Q: The target is a VapC family toxin from a type II toxin-antitoxin system, with this sequence: MSGRTLIDASVLVAAFNARDPRHAACVRAVGQAASPALTTWPVLTEAFYLLRRYRGAVSKIIALVRKGDLSVEPPPPGFLDWYEAYAATYADREVDLADASLVRLAELRGVDTILTLDRKDFSVYRIGVTGAFRILPEDAD

The starting binder is a nanobody: EVQLVESGGGVVQPGGSLRLSCVASRITFRRNAMAWYRQTPGNQRDWLATIWFPDITFYADSVKGRFTVSRDNAKNTVYLQMNSLRPEDTALYYCRDLINGYWGQGTLVTVSS

Predicted structure:
């Protein structure tokens, strides 16, 4: 009964910001996600900062977390050692801590589906050695 | 396992209203995330609306402002209130349990003069 879908800050922000040009696509992706959707504390921190000016958005996300439809997973033991090694394999880019937290969660939970608007980065990141993300929404780029 | 039964479908004139119900048997969760879909012949099921507890709702653009999803946890029931119905809303309507992935059998809505 574990969650089947990861969610990134970009989709959370767009789903709770009706003025975002990708709002409809992100709402469609969130509305169809298997419950609970999984995320991490670095992602939540980023989303809360980006939504700080949108009345009620943060409160709605808190309600989702409190009631279990959005599950915020803690970092596993040894996460920072893992992050340093993982980021080193991508010398041509800076691997964002929030992105890395989702990659590690995907690996540990055996999940490959992610809701993100950052297709360029998540199409490159590998889960474990060879795993690839299934990125939704498909047409939001 | 959760079993879902939709009801409330029927024939209605354009501009009319209907309220669909989805009753879950064998209650596993009082606060299940629930969704409504519809399907026309020859097409895939289209997502319409989702309700996450405690009434956080999401709507497809095609129905936003006309359809409202709600729940009554005491009755283990999710509703779809459909207003300002149009002929293109004619479809078989399904509810879905987003935790376990189960579908109901569907209830037919026909919008025609």
């Amino acid at each position: 009964m574990s969650g089947r879908t990861l969610i990134d800050a970009s989709v959370l922000v767009a789903a709770f910001n009706a003025r975002d040009p990708r709002h409809a696509a992100c709402v469609r992706a969130v509305g169809q996600a298997a419950s609970p959707a999984l995320t991490t504390w670095p992602v939540l921190t980023e989303a809360f900062y980006l939504l700080r000016r949108y009345r009620g958005a943060v409160s709605k996300i808190i309600a989702l977390v409190r009631k279990g439809d959005l599950s915020v997973e803690p970092p596993p033991p040894g996460f920072l050692d893992w992050y340093e090694a993982y980021a080193a394999t991508y010398a041509d880019r800076e691997v964002d801590l929030a992105d890395a937290s989702l990659v590690r969660l995907a690996e540990l939970r055996g999940v490959d589906t992610i809701l993100t608007l950052d297709r360029k980065d998540f199409s490159v990141y590998r889960i474990g050695v060879t795993g690839a993300f299934r990125i939704l929404p498909e047409d939001a780029d | 396992e959760v079993q879902l039964v939709e009801s409330g479908g029927g024939v209605v004139q354009p501009g009319g209203s209907l309220r669909l119900s989805c009753v879950a048997s064998r209650i596993t969760f009082r606060r299940n995330a629930m969704a409504w879909y519809r399907q026309t012949p020859g097409n895939q099921r289209d997502w319409l609306a989702t309700i996450w507890f405690p009434d956080i709702t999401f709507y497809a653009d095609s129905v936003k402002g006309r359809f409202t999803v709600s729940r009554d946890n005491a009755k283990n029931t999710v509703y779809l209130q459909m207003n300002s119905l149009r002929p293109e809303d004619t479809a078989l309507y399904y509810c879905r349990d987003l935790i376990n992935g189960y579908w109901g059998q569907g209830t037919l809505v026909t919008v025609s003069s």

Where do they meet?

A: On a largely helical patch of the target. With each chain numbered sequentially, not by an antibody scheme, the binder's CDR2 residues W52, I56 and F58 cover target F16, V27, V30, K60, L64 and D69. Framework residues Y37 and W47 meet the helix around target G31 and Q32, and CDR3 reaches the loop at target S35. All structures and effects here are computational predictions, judged at the interface rather than measured.

Q: What happens with W52→F and N100→S in the binder?

A: Predicted binding is improved, and this mutant becomes the incumbent. F52 keeps tryptophan's contacts with target V30, L64 and D69, while CDR3 position 100 makes no lasting contact either way. Binder F58 gains target A15, and binder F53 loses its backbone hydrogen bond to target D69. The smaller ring may fit more comfortably, but neither mutation is tested alone.

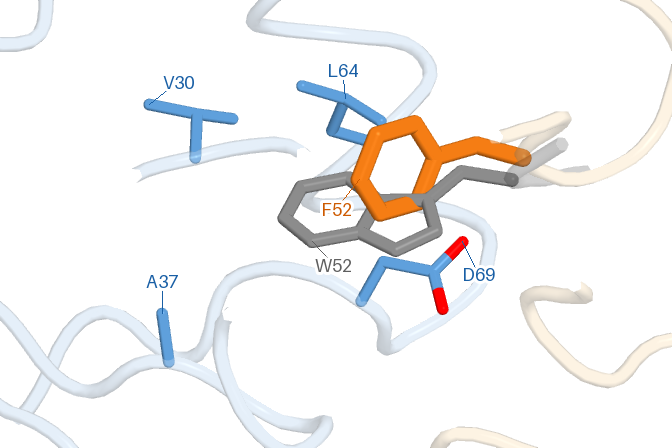
W52→F beside target V30, L64 and D69, with the old side chain gray, the new one orange and target residues blue. Each close-up shows one of several predicted models, with close polar atoms joined by dashes; only those that persist from model to model count as bonds in the text.

Q: Building on that, what about F58→Y with L98→V?

A: Predicted affinity falls sharply. In the incumbent, F58 lies against target A15, F16, V27 and V30, and L98 in CDR3 bonds backbone to backbone with target S35. The mutant has no reliable placement. A hydroxyl may be costly in that greasy patch, or branched valine may disturb the backbone pairing.

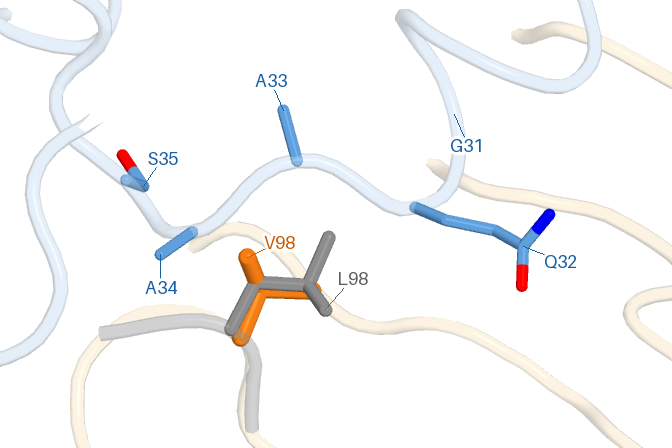
L98→V overlaid on the incumbent's pose, near target G31 through S35.

Q: And F52→L with L98→R?

A: This mutant is predicted to bind worse. R98 keeps the backbone pairing and adds hydrogen bonds to target S35 and the backbone of V30, G31 and A33. However, L52 no longer reaches target V30, and binder Y37 and F58 lose target Q32 and A15, respectively. The added polar bonds apparently cannot repay the lost packing.

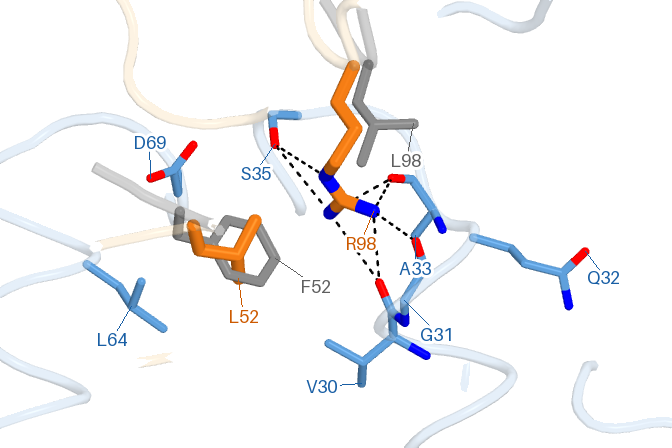
L98→R and F52→L with target V30, G31, A33, S35 and L64.

Q: How do Y59→F and L98→F fare?

A: Predicted binding is greatly reduced. Y59 in CDR2 only grazes target V27, whereas L98 pairs with target S35. A rigid ring at 98 might crowd that loop, but the mutant's pose is too uncertain to tell.

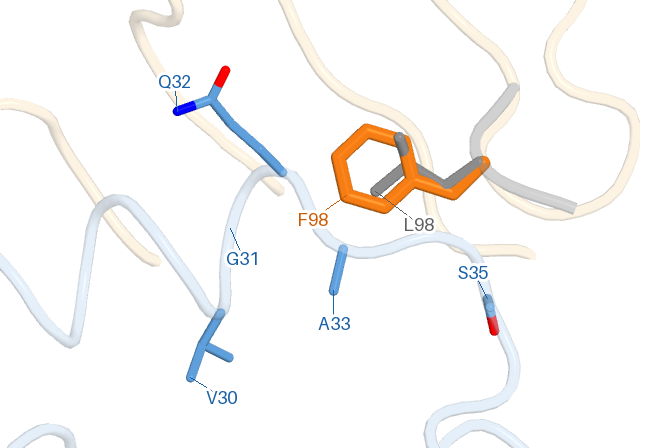
L98→F superimposed on the incumbent's pose, beside target V30 through A33 and S35.

Q: What if L98→F comes with F58→I?

A: It is predicted to bind far worse, with no dependable pose. Isoleucine may cover less of the surface around target F16 and V27 than the ring of F58 does. Sharing L98→F with the previous mutant casts suspicion on that mutation without isolating it.

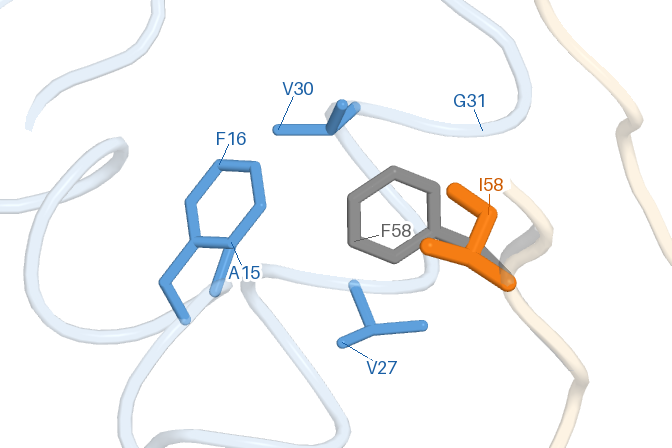
F58→I placed on the incumbent's pose, facing target A15, F16, V27 and V30.

Q: What does I99→L do alone?

A: Predicted binding is essentially unchanged, so the incumbent stays. I99 in CDR3 rests against target S35, while leucine only brushes S35 and P36. That packing seems to contribute little.

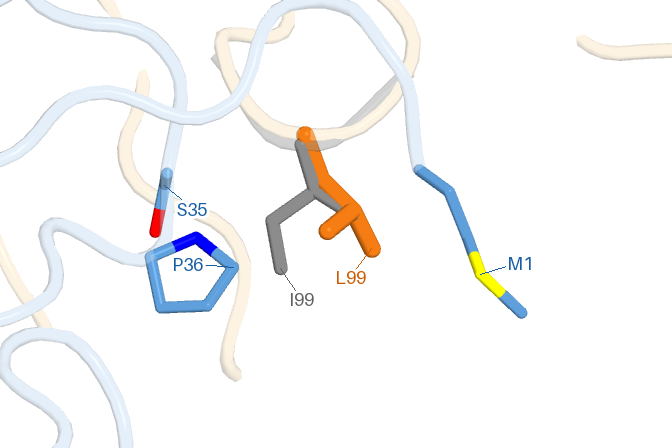
I99→L near target M1, S35 and P36.

Q: And F52→G?

A: Predicted affinity falls steeply, and no clear pose emerges. Glycine removes the ring that meets target V30, L64 and D69, probably leaving a hollow in the interface and loosening CDR2.

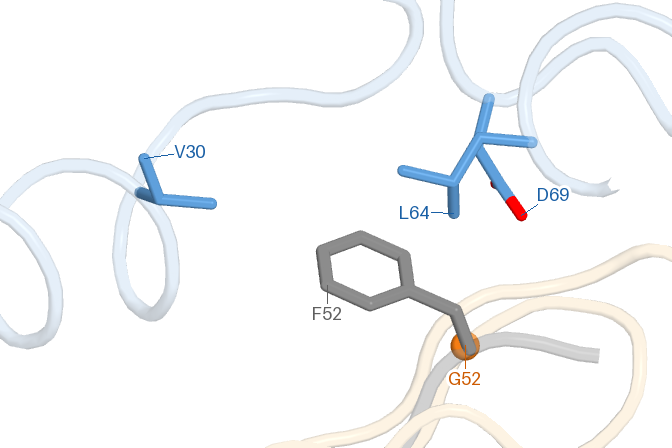
F52→G overlaid on the incumbent's pose, with target V30, L64 and D69.

Q: What about A33→M, in the binder's CDR1?

A: The mutant is predicted to bind much worse. Alanine scarcely reaches target S35 and D69. Methionine presses against both, but the binder shifts and its F52 loses target V30. The longer side chain seems to act as a wedge, gaining contacts at the expense of a more valuable one.

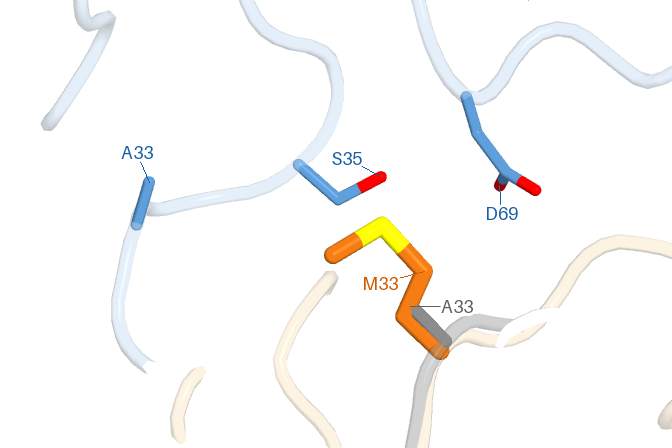
Binder A33→M beside target A33, S35 and D69.

Q: How about T50→Y with F52→Y?

A: Predicted binding is severely reduced. T50 in CDR2 sits against target G31 and hydrogen-bonds to its backbone. Glycine allows a close approach that probably leaves no room for tyrosine, while Y52 would bring a hydroxyl toward target V30 and L64. Without a trustworthy pose, either could be responsible.

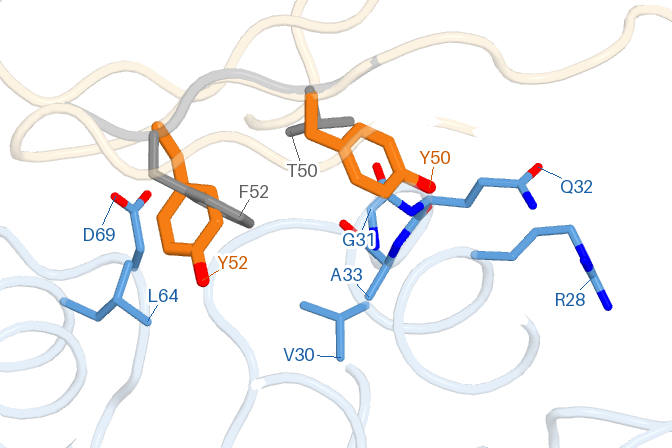
F52→Y and T50→Y set on the incumbent's pose, near target V30, G31, L64 and D69.

Q: What comes of I56→Y and I99→Q?

A: Predicted affinity falls. Y56 keeps target K60 but trades L64 for F16, and Q99 only skims target S35. Binder F52 and F58 also lose target V30 and A15, respectively, suggesting that the bulkier residue at 56 may unsettle its neighbours.

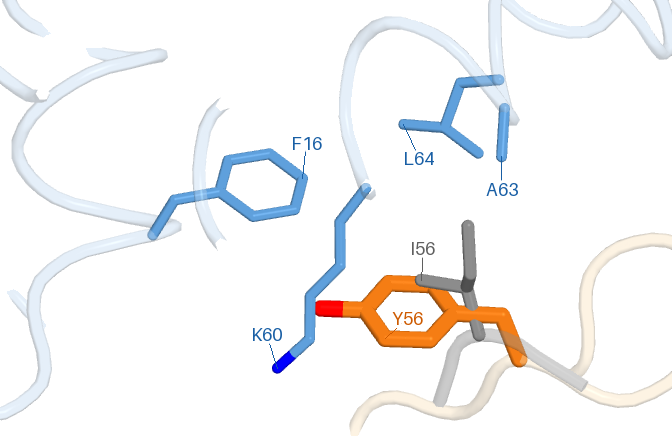
I56→Y among target F16, K60, A63 and L64.

Q: And F52→S?

A: It is predicted to bind far worse and cannot be placed with confidence. Small, polar serine is presumably unable to cover target V30 and L64 as phenylalanine does, consistent with the glycine result.

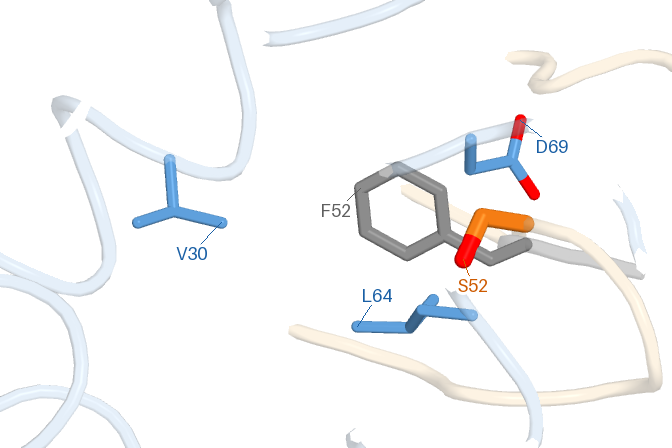
F52→S superimposed on the incumbent's pose, facing target V30, L64 and D69.

Q: What about F53→S with I99→V?

A: Predicted affinity rises, and both mutations pass into the new incumbent. F53 in CDR2 leans on target K67, whereas S53 has no persistent contact, and V99 retains only a light touch on target S35. These contacts do not explain the gain, and neither mutation can be credited separately.

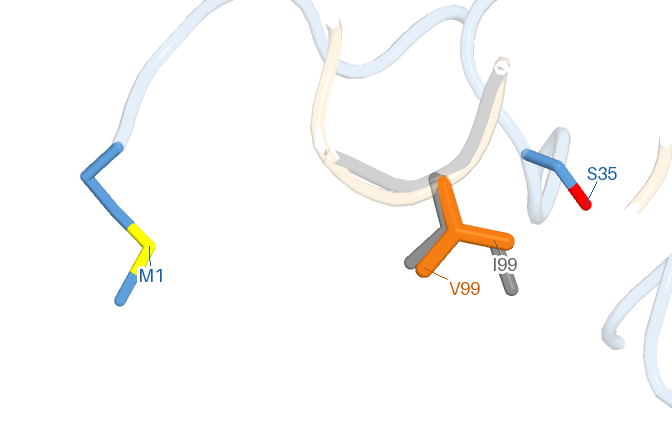
I99→V beside target M1 and S35.

Q: From there, how do T50→L and D55→W fare?

A: Predicted binding is much reduced, with no settled pose. Leucine lacks threonine's hydroxyl for bonding to target G31 and adds bulk. In the same CDR, tryptophan replaces a negative charge at the fringe of target K60. Either change could plausibly hurt.

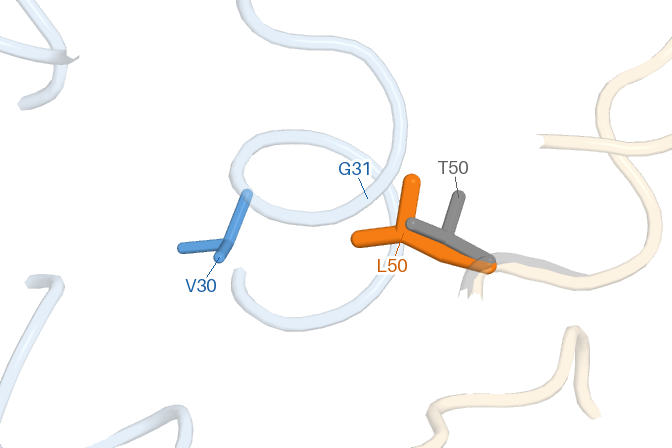
T50→L placed on the incumbent's pose, next to target V30 and G31.

Q: And F52→N with F58→I?

A: Predicted affinity falls a long way, and the placement becomes uncertain. The mutant gives up both the ring against target V30 and L64 and the ring against target A15, F16 and V27, probably stripping away much of the hydrophobic contact.

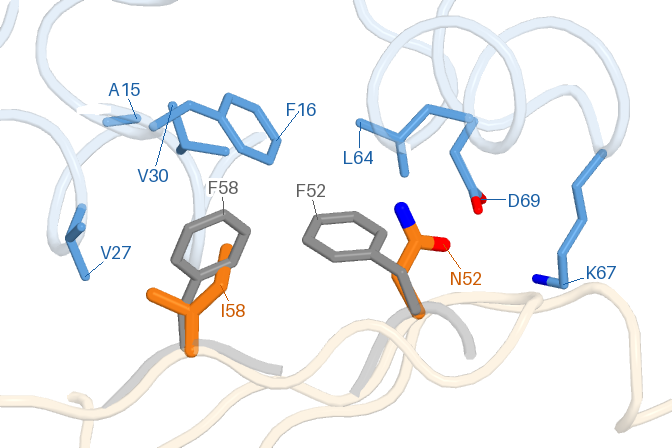
F58→I and F52→N overlaid on the incumbent's pose, with target F16, V27, V30 and L64.

Q: What does I56→K do?

A: This mutant is predicted to bind far worse. Isoleucine lies against target K60 and L64, so lysine would put a positive charge beside another and next to a nonpolar side chain. Repulsion and the cost of burying charge are likely causes, though there is no reliable pose to check.

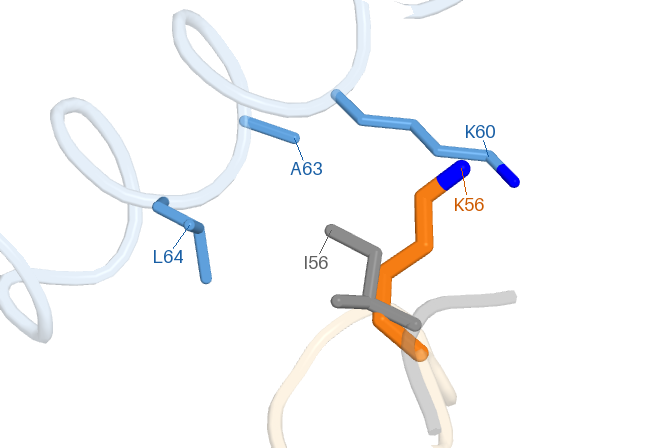
I56→K set on the incumbent's pose, near target K60, A63 and L64.

Q: How about P54→A?

A: Predicted binding is improved, making this the incumbent. Proline has no steady contact, but A54 nestles against target A63, L64 and K67, and its backbone hydrogen-bonds to target D69. Binder S53 now bonds to D69 too, through both backbone and side chain. Replacing proline frees a backbone NH and probably lets this CDR2 turn settle around the carboxylate.

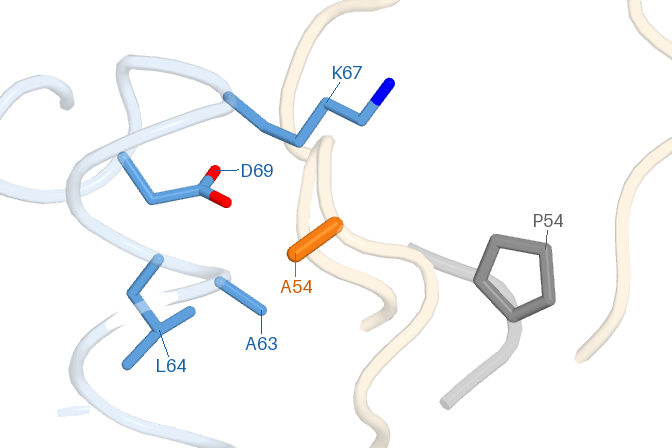
P54→A with the earlier binder laid onto the new pose, beside target A63, L64, K67 and D69.

Q: And I56→L?

A: Predicted binding is about the same, so I56 stays. Leucine preserves the contacts with target K60 and L64 and adds F16, without evident benefit. Either aliphatic side chain seems to suit this spot.

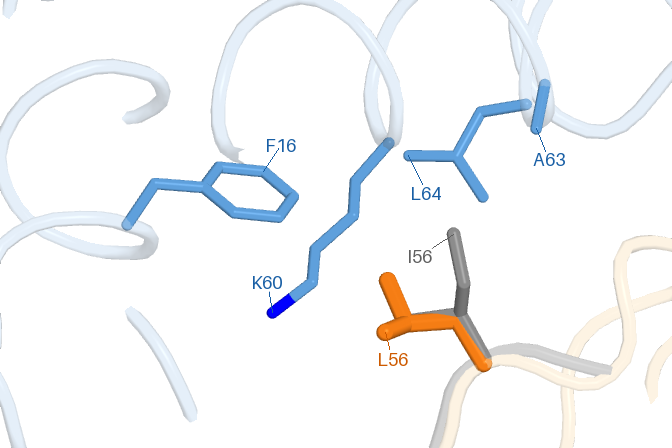
I56→L among target F16, K60, A63 and L64.

Q: Which design is best overall?

A: The one carrying W52→F, F53→S, P54→A, I99→V and N100→S: EVQLVESGGGVVQPGGSLRLSCVASRITFRRNAMAWYRQTPGNQRDWLATIFSADITFYADSVKGRFTVSRDNAKNTVYLQMNSLRPEDTALYYCRDLVSGYWGQGTLVTVSS

It is predicted to bind far better than the starting nanobody, and its modelled interface is confident.

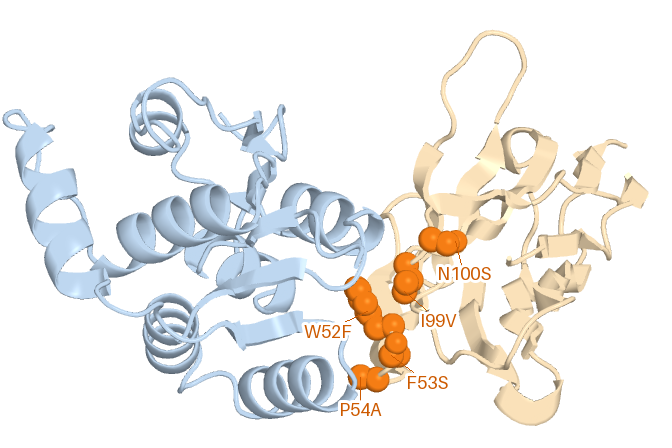
The final complex, with the target pale blue, the binder pale orange and side chains that differ from the start as orange spheres.

Q: So what does this target want from a binder?

A: The predictions favor a hydrophobic centre edged by hydrogen bonds. On the binder, that means phenylalanine at 52 against target V30 and L64, and isoleucine or leucine at 56. Phenylalanine at 58 covers target A15, F16, V27 and V30, although its replacements appear only alongside other mutations.

Around that centre, the small binder residues S53 and A54 offer hydrogen bonds to target D69. Binder W47 and T50 hold the backbone of target G31, binder Y37 bonds to target Q32, and binder L98 pairs with the backbone of target S35. Binder position 99 appears tolerant of aliphatic swaps.

The predictions disfavor glycine or serine at binder position 52, lysine at 56 and a long side chain at 33. Paired mutations also suggest caution about enlarging T50 or replacing L98. Extra contacts do not appear to help when they come at the cost of the packing between binder position 52 and target V30.